# Minibinder substitutions against a Thoeris anti-defense 2-like protein

A tyrosine on one strand of the target, a Thoeris anti-defense 2-like domain-containing protein, meets both the first helix and the first strand of this 84-residue minibinder. It offers an aromatic ring to pack against and a hydroxyl capable of hydrogen bonding. All structures here are computed, and each change in binding reflects how a structure prediction rates the interface, with nothing measured.

Target sequence: MDIGYARDLIKQGKKAARKGWNGSNMFIYYVPAASYPPVTDVAKEAFGGEDVPYREYVALKTAQGDVATWSPSGSDFLADDWVEVTEGGN

Starting binder sequence: SEAEEFGRIEAGILQSAQGGDPKRAKKLMELFKNGDLKEAMKLIRELVDKYALHYFDKNGNIVNLTKDSPELKAFMAELERDAQ

That tyrosine is the target's Tyr54, which forms an aromatic surface with Tyr36 and Tyr57. Nearby, a target loop carrying Pro38, Val39 and Thr40 leads into a helix bearing Asp41 and Val42. The binder's helix 1 spans both regions, its helix 4 lies against target residues 40 to 42, and its two strands meet the target strand around Val67.

## 1. F6V + E10Y + F32M + F56V

With F6V + E10Y + F32M + F56V, predicted binding weakens. In the starting binder, Phe6 rests on the target's Val42, Phe32 on its Val39, and Phe56 on its Tyr54, Tyr57 and Thr69, while Glu10 hydrogen bonds to the target loop at Val39 and Thr40. The mutant cannot be placed reliably, so its contacts are unknown. Removing three rings and a carboxylate plausibly costs both packing and hydrogen bonds, but no one substitution can be blamed. The starting design remains the current lead.

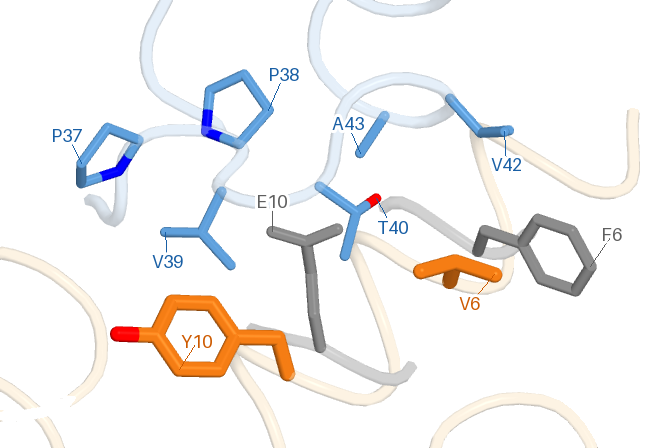
E10Y and F6V, with old side chains in gray and new ones in orange, beside target residues in blue, including Pro38, Val39, Thr40 and Val42. These views use one predicted model apiece and draw its polar contacts as dashes; some don't hold up in repeat predictions, and the text doesn't count them.

## 2. G19A

Under G19A, the modelled interface becomes stronger. Gly19, in the binder's helix 1, only grazes the target's Tyr29, whereas alanine packs against it. The added methyl and alanine's greater preference for helices probably both help. Elsewhere, the binder's Phe75 and Leu79 gain contact with the target's Val39, and its Glu10 loses the hydrogen bonds to the target's Thr40. This mutant becomes the current lead.

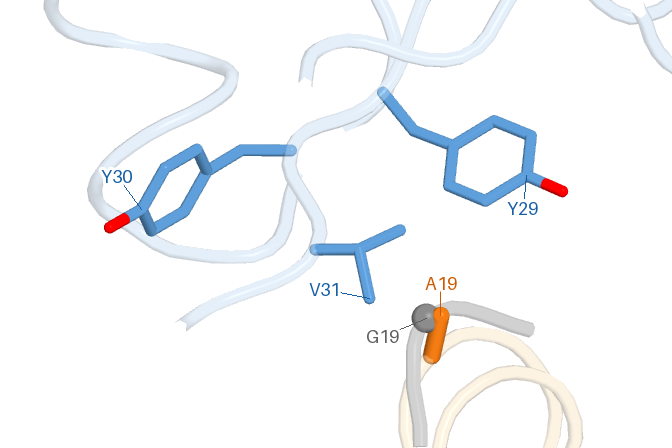
G19A beside the target's Tyr29, Tyr30 and Val31.

## 3. G12L

The G12L mutant shows far poorer predicted binding. Gly12 of helix 1 lies just within reach of the target's Tyr54, and with leucine there the prediction settles on no dependable complex. A likely reading is that glycine lets the helix approach the ring closely, leaving no room for a bulky side chain. Gly12 stays.

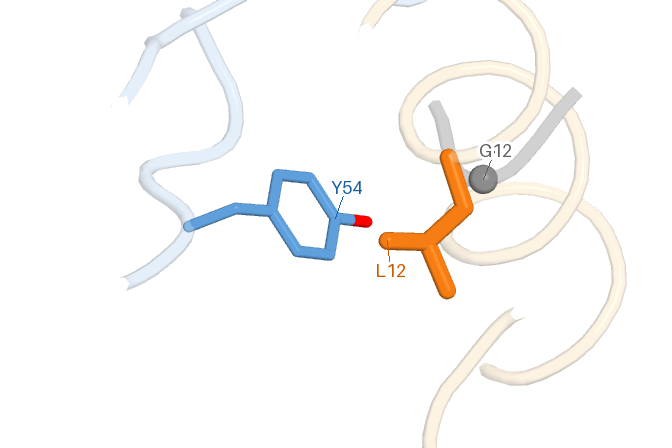
G12L next to the target's Tyr54.

## 4. E10D + F32I + A52R + F56S

In the E10D + F32I + A52R + F56S mutant, the computed interaction is greatly weakened. In the current lead, Glu10 and Phe32 both touch the target's Val39, the loop residue Ala52 touches its Lys61, and Phe56 covers its Tyr54, Tyr57 and Thr69. No trustworthy arrangement emerges for the mutant. Aspartate has less reach, isoleucine and serine give up aromatic surface, and arginine brings positive charge toward a lysine. Any of these could contribute, and none is kept.

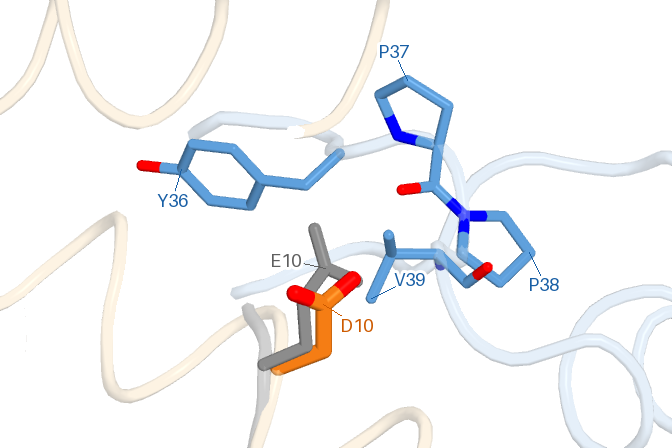
E10D, with the mutant laid onto the earlier design's pose, near the target's Tyr36, Pro37, Pro38 and Val39.

## 5. F32L

The predicted effect of F32L on binding is detrimental. From helix 2, leucine keeps phenylalanine's contact with the target's Val39 and also reaches Thr40, whose backbone regains a hydrogen bond from the binder's Glu10. However, the binder's Ala3, Ala11 and Phe75 lose their packing against the target's Val42, Tyr36 and Val39, respectively. These scattered losses suggest that the larger ring helps seat the binder as a whole. Phe32 is retained.

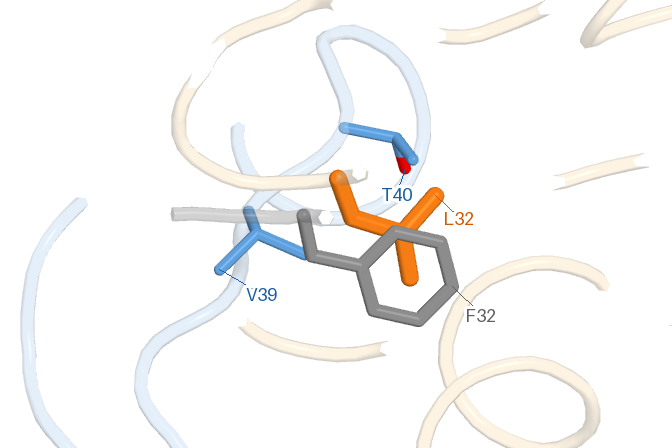
F32L beside the target's Val39 and Thr40.

## 6. E10M

With E10M, binding is expected to weaken. Glu10 in helix 1 lies against the target's Pro38 and Val39, and methionine keeps only Val39. The binder's Glu4 also parts from the target's Phe47, and its Phe75 from the target loop. Although Glu10 lacks its hydrogen bonds in the current lead, a carboxylate may still suit this loop's exposed backbone better than a nonpolar chain does. The substitution is dropped.

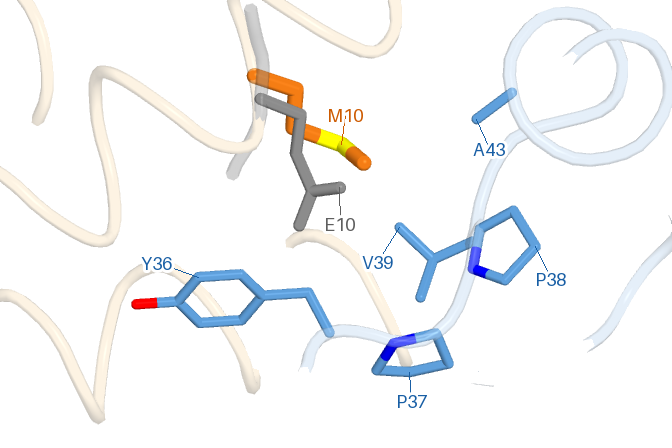
E10M near the target's Tyr36, Pro38, Val39 and Ala43.

## 7. Q15H

Under Q15H, the predicted interface becomes neither stronger nor weaker. Gln15 of helix 1 sits among the target's Val31, Tyr36 and Tyr54 and hydrogen bonds to its Pro32 backbone. Histidine preserves all this, adding packing with the target's Ala33 and Tyr57 and hydrogen bonds to its Tyr36 and the backbone of Arg55. The binder's Glu10 bonds to the target's Thr40 again, while helix 4 loses the target's Val39. The richer contacts at position 15 bring no net benefit, and the current lead keeps glutamine.

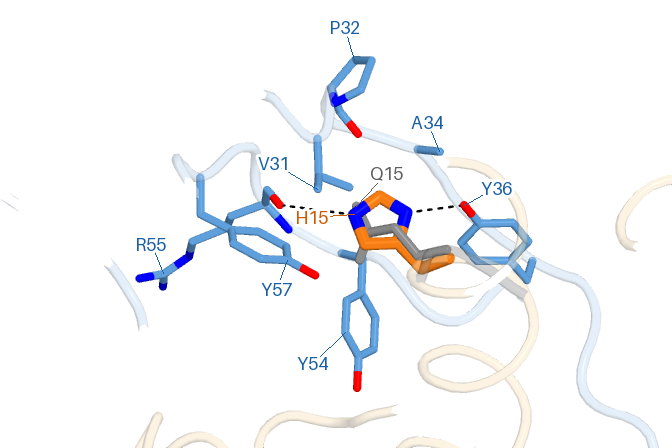
Q15H among the target's Val31, Pro32, Tyr36, Tyr54, Arg55 and Tyr57.

## 8. L14F

The L14F mutant shows much poorer computed binding. Leu14 of helix 1 leans on the target's Tyr36, and the phenylalanine version yields no reliable placement. Pairing two aromatic rings can be favorable, but the larger, stiffer side chain probably does not fit the space that leucine occupies. Leu14 remains.

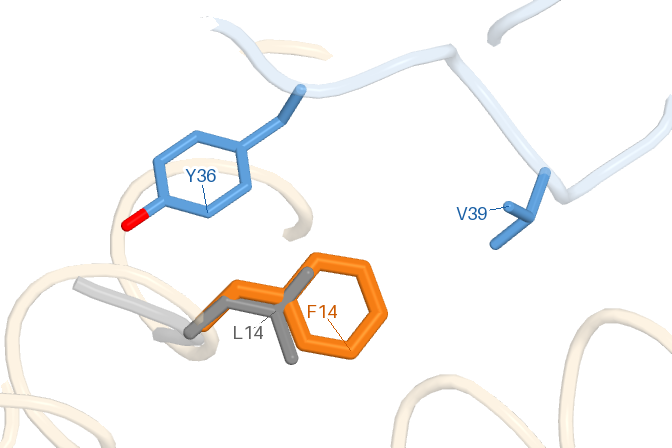
L14F beside the target's Tyr36 and Val39.

## 9. R8L + E10W + Y55M + L79M

In the R8L + E10W + Y55M + L79M mutant, the modelled interaction is severely weakened. In the current lead, Arg8 makes a backbone hydrogen bond to the target's Tyr54, which the binder's Tyr55 brushes from strand 1. The binder's Glu10 and Leu79 both touch the target's Val39. Tryptophan might crowd that loop, but with four changes and no credible complex, the cause is unresolved. All four are discarded.

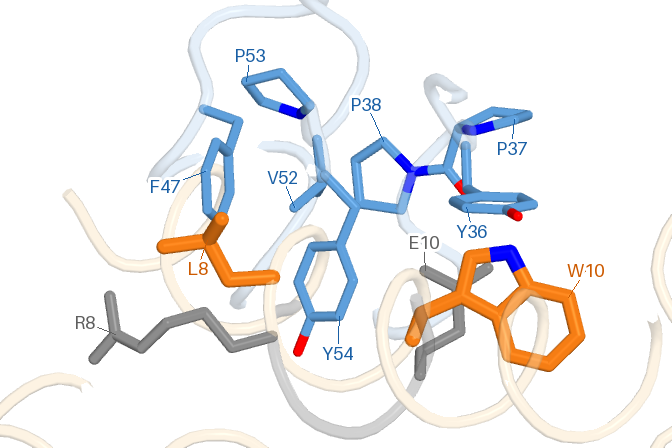
E10W and R8L, with the mutant laid onto the earlier design's pose, near the target's Tyr36, Pro38, Phe47, Val52 and Tyr54.

## 10. E78D

The effect of E78D on predicted binding is strongly detrimental. Glu78 extends from helix 4 to lie against the target's Thr40 and Val42, and the mutant's position on the target is too uncertain to read. Aspartate keeps the charge but is one methylene shorter and less suited to a helix, so reach or helix stability probably matters here. Glu78 stays.

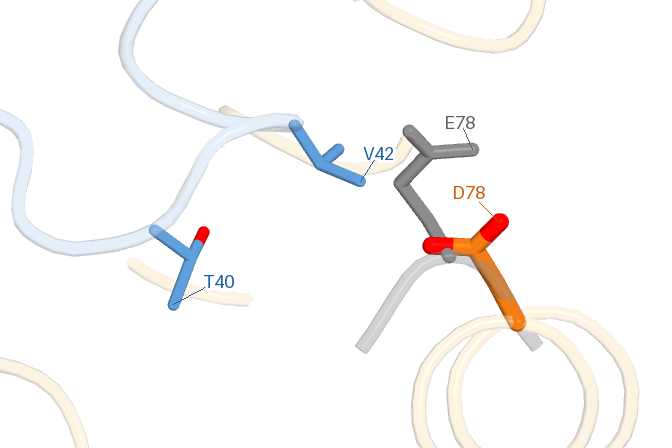
E78D beside the target's Thr40 and Val42.

## 11. D82S

With D82S, computed binding weakens. Asp82, in helix 4, packs against the target's Asp41 and hydrogen bonds to its backbone, despite their like charges. Serine removes the repulsion and keeps the bond but loses the packing, and the binder's Phe75 and Leu79 leave the target's Val39. The lost contact seems to outweigh the electrostatic relief, and Asp82 is kept.

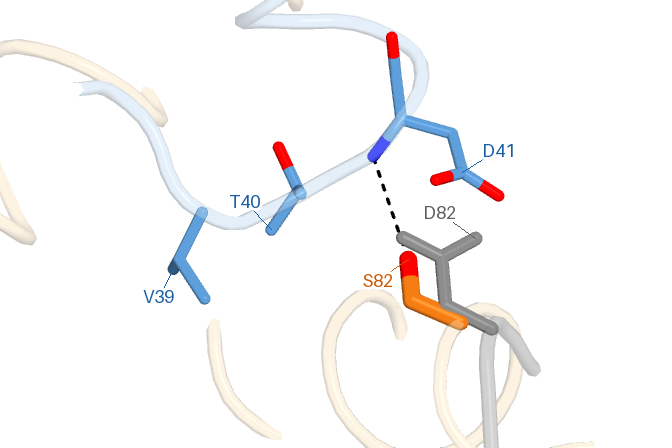
D82S near the target's Val39, Thr40 and Asp41.

## 12. E4W

Under E4W, the interface is predicted to become weaker. Glu4, early in helix 1, touches the target's Phe47. Tryptophan touches both that residue and the neighboring Ala46, and the binder's Phe6 gains contact with the target's Thr40. These added contacts do not explain the decline. The current lead is unchanged.

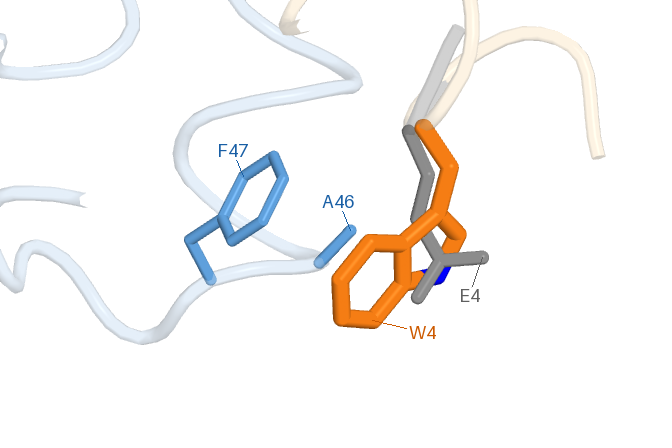
E4W beside the target's Ala46 and Phe47.

## 13. F6I

The F6I mutant shows better predicted binding. Phe6 of helix 1 packs only against the target's Val42, while isoleucine meets its Thr40 too. The binder's Glu10 recovers hydrogen bonds to that threonine's side chain and backbone, although helix 4 loses the target's Val39. A compact, branched side chain seems to fit this junction of loop and helix better than a ring. Q15H produces the same changes elsewhere without a gain, which points to local fit. F6I joins G19A in the current lead.

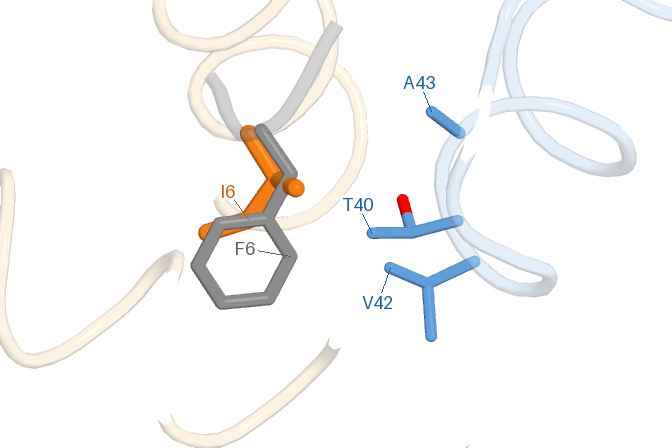
F6I beside the target's Thr40, Val42 and Ala43.

## 14. G20Q

In the G20Q mutant, the predicted interaction is preserved at about the same strength. Gly20 of helix 1 has no consistent contact with the target, whereas glutamine reaches its Tyr29. The binder's Hiss54-containing strand also gains packing against the target's Tyr57. The cost of ordering a flexible side chain may cancel what these contacts offer. The substitution is not adopted.

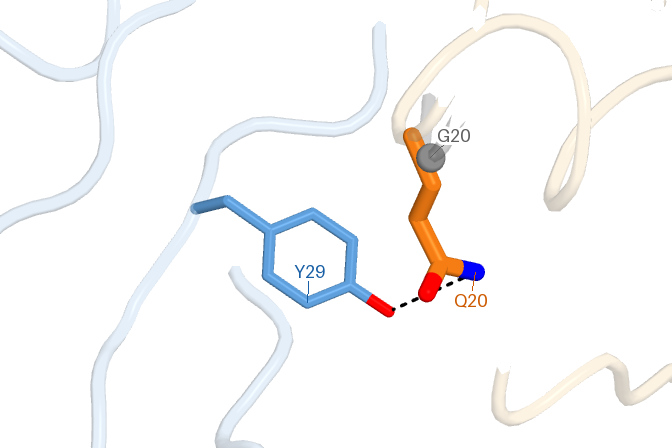
G20Q next to the target's Tyr29.

## 15. F75L

The modelled effect of F75L on binding is favorable. Phe75 in helix 4 rests on the target's Thr40, which leucine hardly reaches. Meanwhile the binder's Glu10 shifts its packing from the target's Pro38 to Thr40. The smaller residue may let the glutamate settle against its hydrogen-bonding partner, though the contacts give only indirect support. F75L is carried forward with F6I and G19A.

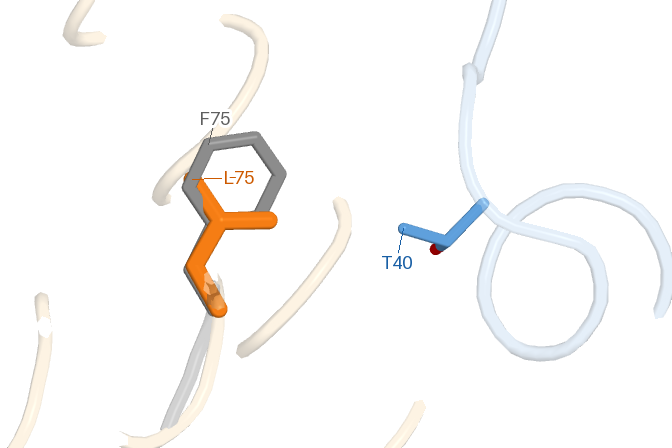
F75L beside the target's Thr40.

## 16. G20Q with Leu75 in place

With G20Q on the updated lead, predicted binding holds steady. Where glycine makes no lasting contact, glutamine now both packs against the target's Tyr29 and hydrogen bonds to it. The binder's Met29 gains the target's Tyr36, while its Ala52 loses the target's Lys61. A hydrogen bond at the rim competes with water, which may be why it adds so little. Gly20 stays.

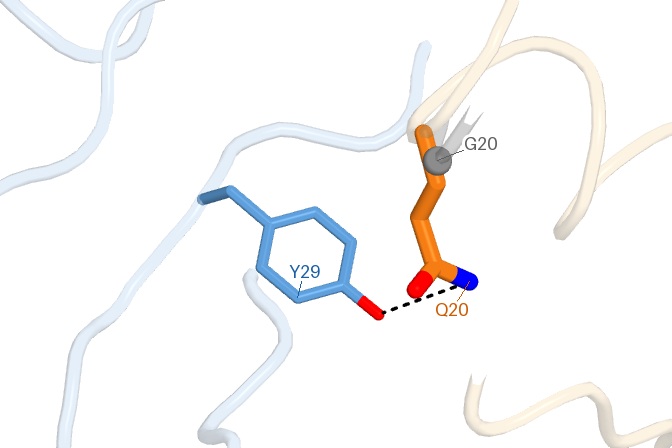
G20Q and the target's Tyr29.

## 17. G7A + A11G + Q15R + F56L

Under G7A + A11G + Q15R + F56L, the computed interface becomes stronger. In helix 1, Gly7 only skims the target, but Ala7 packs against its Phe47 and Val52 and takes over from the binder's Arg8 in making a backbone hydrogen bond to the target's Tyr54. One turn along, Gly11 gives up most of alanine's contact with the target's Tyr36, Val52 and Tyr54.

The binder's Arg15 keeps glutamine's packing and its hydrogen bonds to the target backbone at Pro32 and Arg55, and also reaches the target's Tyr57. Arginine is generally well suited to lying against rings while donating to carbonyls. In strand 1, Leu56 retains only the target's Tyr57, while the binder's Ile62 picks up the target's Thr69 and its Met29 gains the target's Tyr36. Redistributing bulk around the tyrosines may seat the helix better, but no substitution can be credited alone. All four are kept.

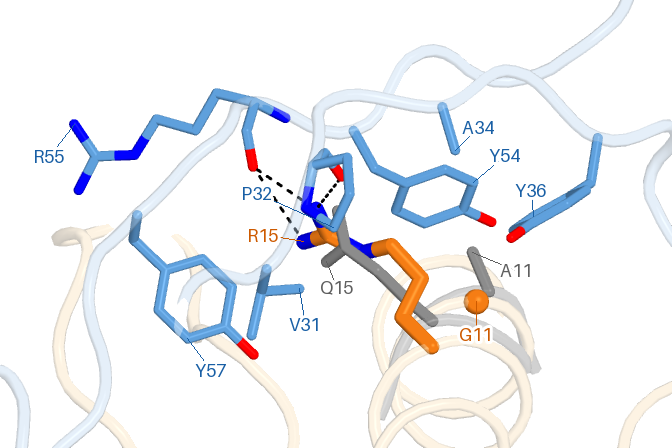
Q15R and A11G among the target's Val31, Pro32, Tyr36, Tyr54, Arg55 and Tyr57.

## The best design and what the predictions favor

Mutant 17 is the best of the series, carrying F6I + G7A + A11G + Q15R + G19A + F56L + F75L. Its predicted binding is far better than that of the start, and its interface is modelled with confidence.

Final binder sequence: SEAEEIARIEGGILRSAQAGDPKRAKKLMELFKNGDLKEAMKLIRELVDKYALHYLDKNGNIVNLTKDSPELKALMAELERDAQ

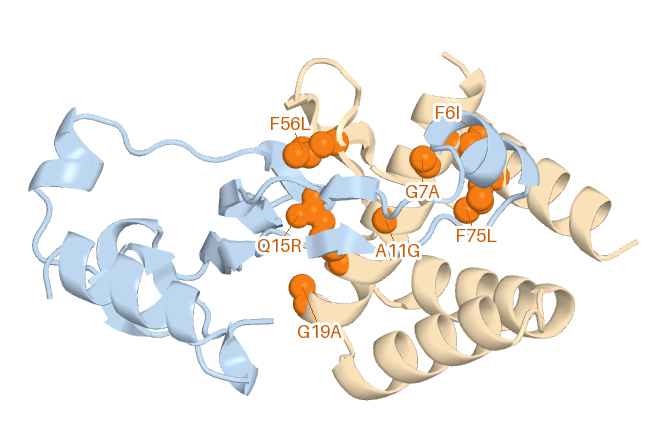
The final complex, with the target in pale blue, the binder in pale orange and the side chains that differ from the start as orange spheres.

Along the target's aromatic surface, the predictions favor a helix with small residues at binder positions 7, 11, 12 and 19, with the clearest evidence for Gly12 beside the target's Tyr54 and Ala19 against its Tyr29. They favor leucine at position 14 against the target's Tyr36, and accept several polar side chains at position 15 that can hydrogen bond to the target backbone. The binder's His54, Leu56, Ile62 and Asn64 supply packing and hydrogen bonds around the target's Tyr57 and Val67, though none is varied alone.

Around the target's Val39 to Val42, the predictions favor branched aliphatic residues at binder positions 6 and 75, phenylalanine at 32, glutamates at 10 and 78, and aspartate at 82. Every mutant that replaces Glu10 fares worse, although only E10M isolates that position.

The predictions disfavor added bulk at binder positions 4, 12 and 14, and smaller side chains at 32, 78 and 82. Extra contacts from His15 or Gln20 leave expected binding about the same, so this target appears to reward a closely seated helix more than additional contacts as such.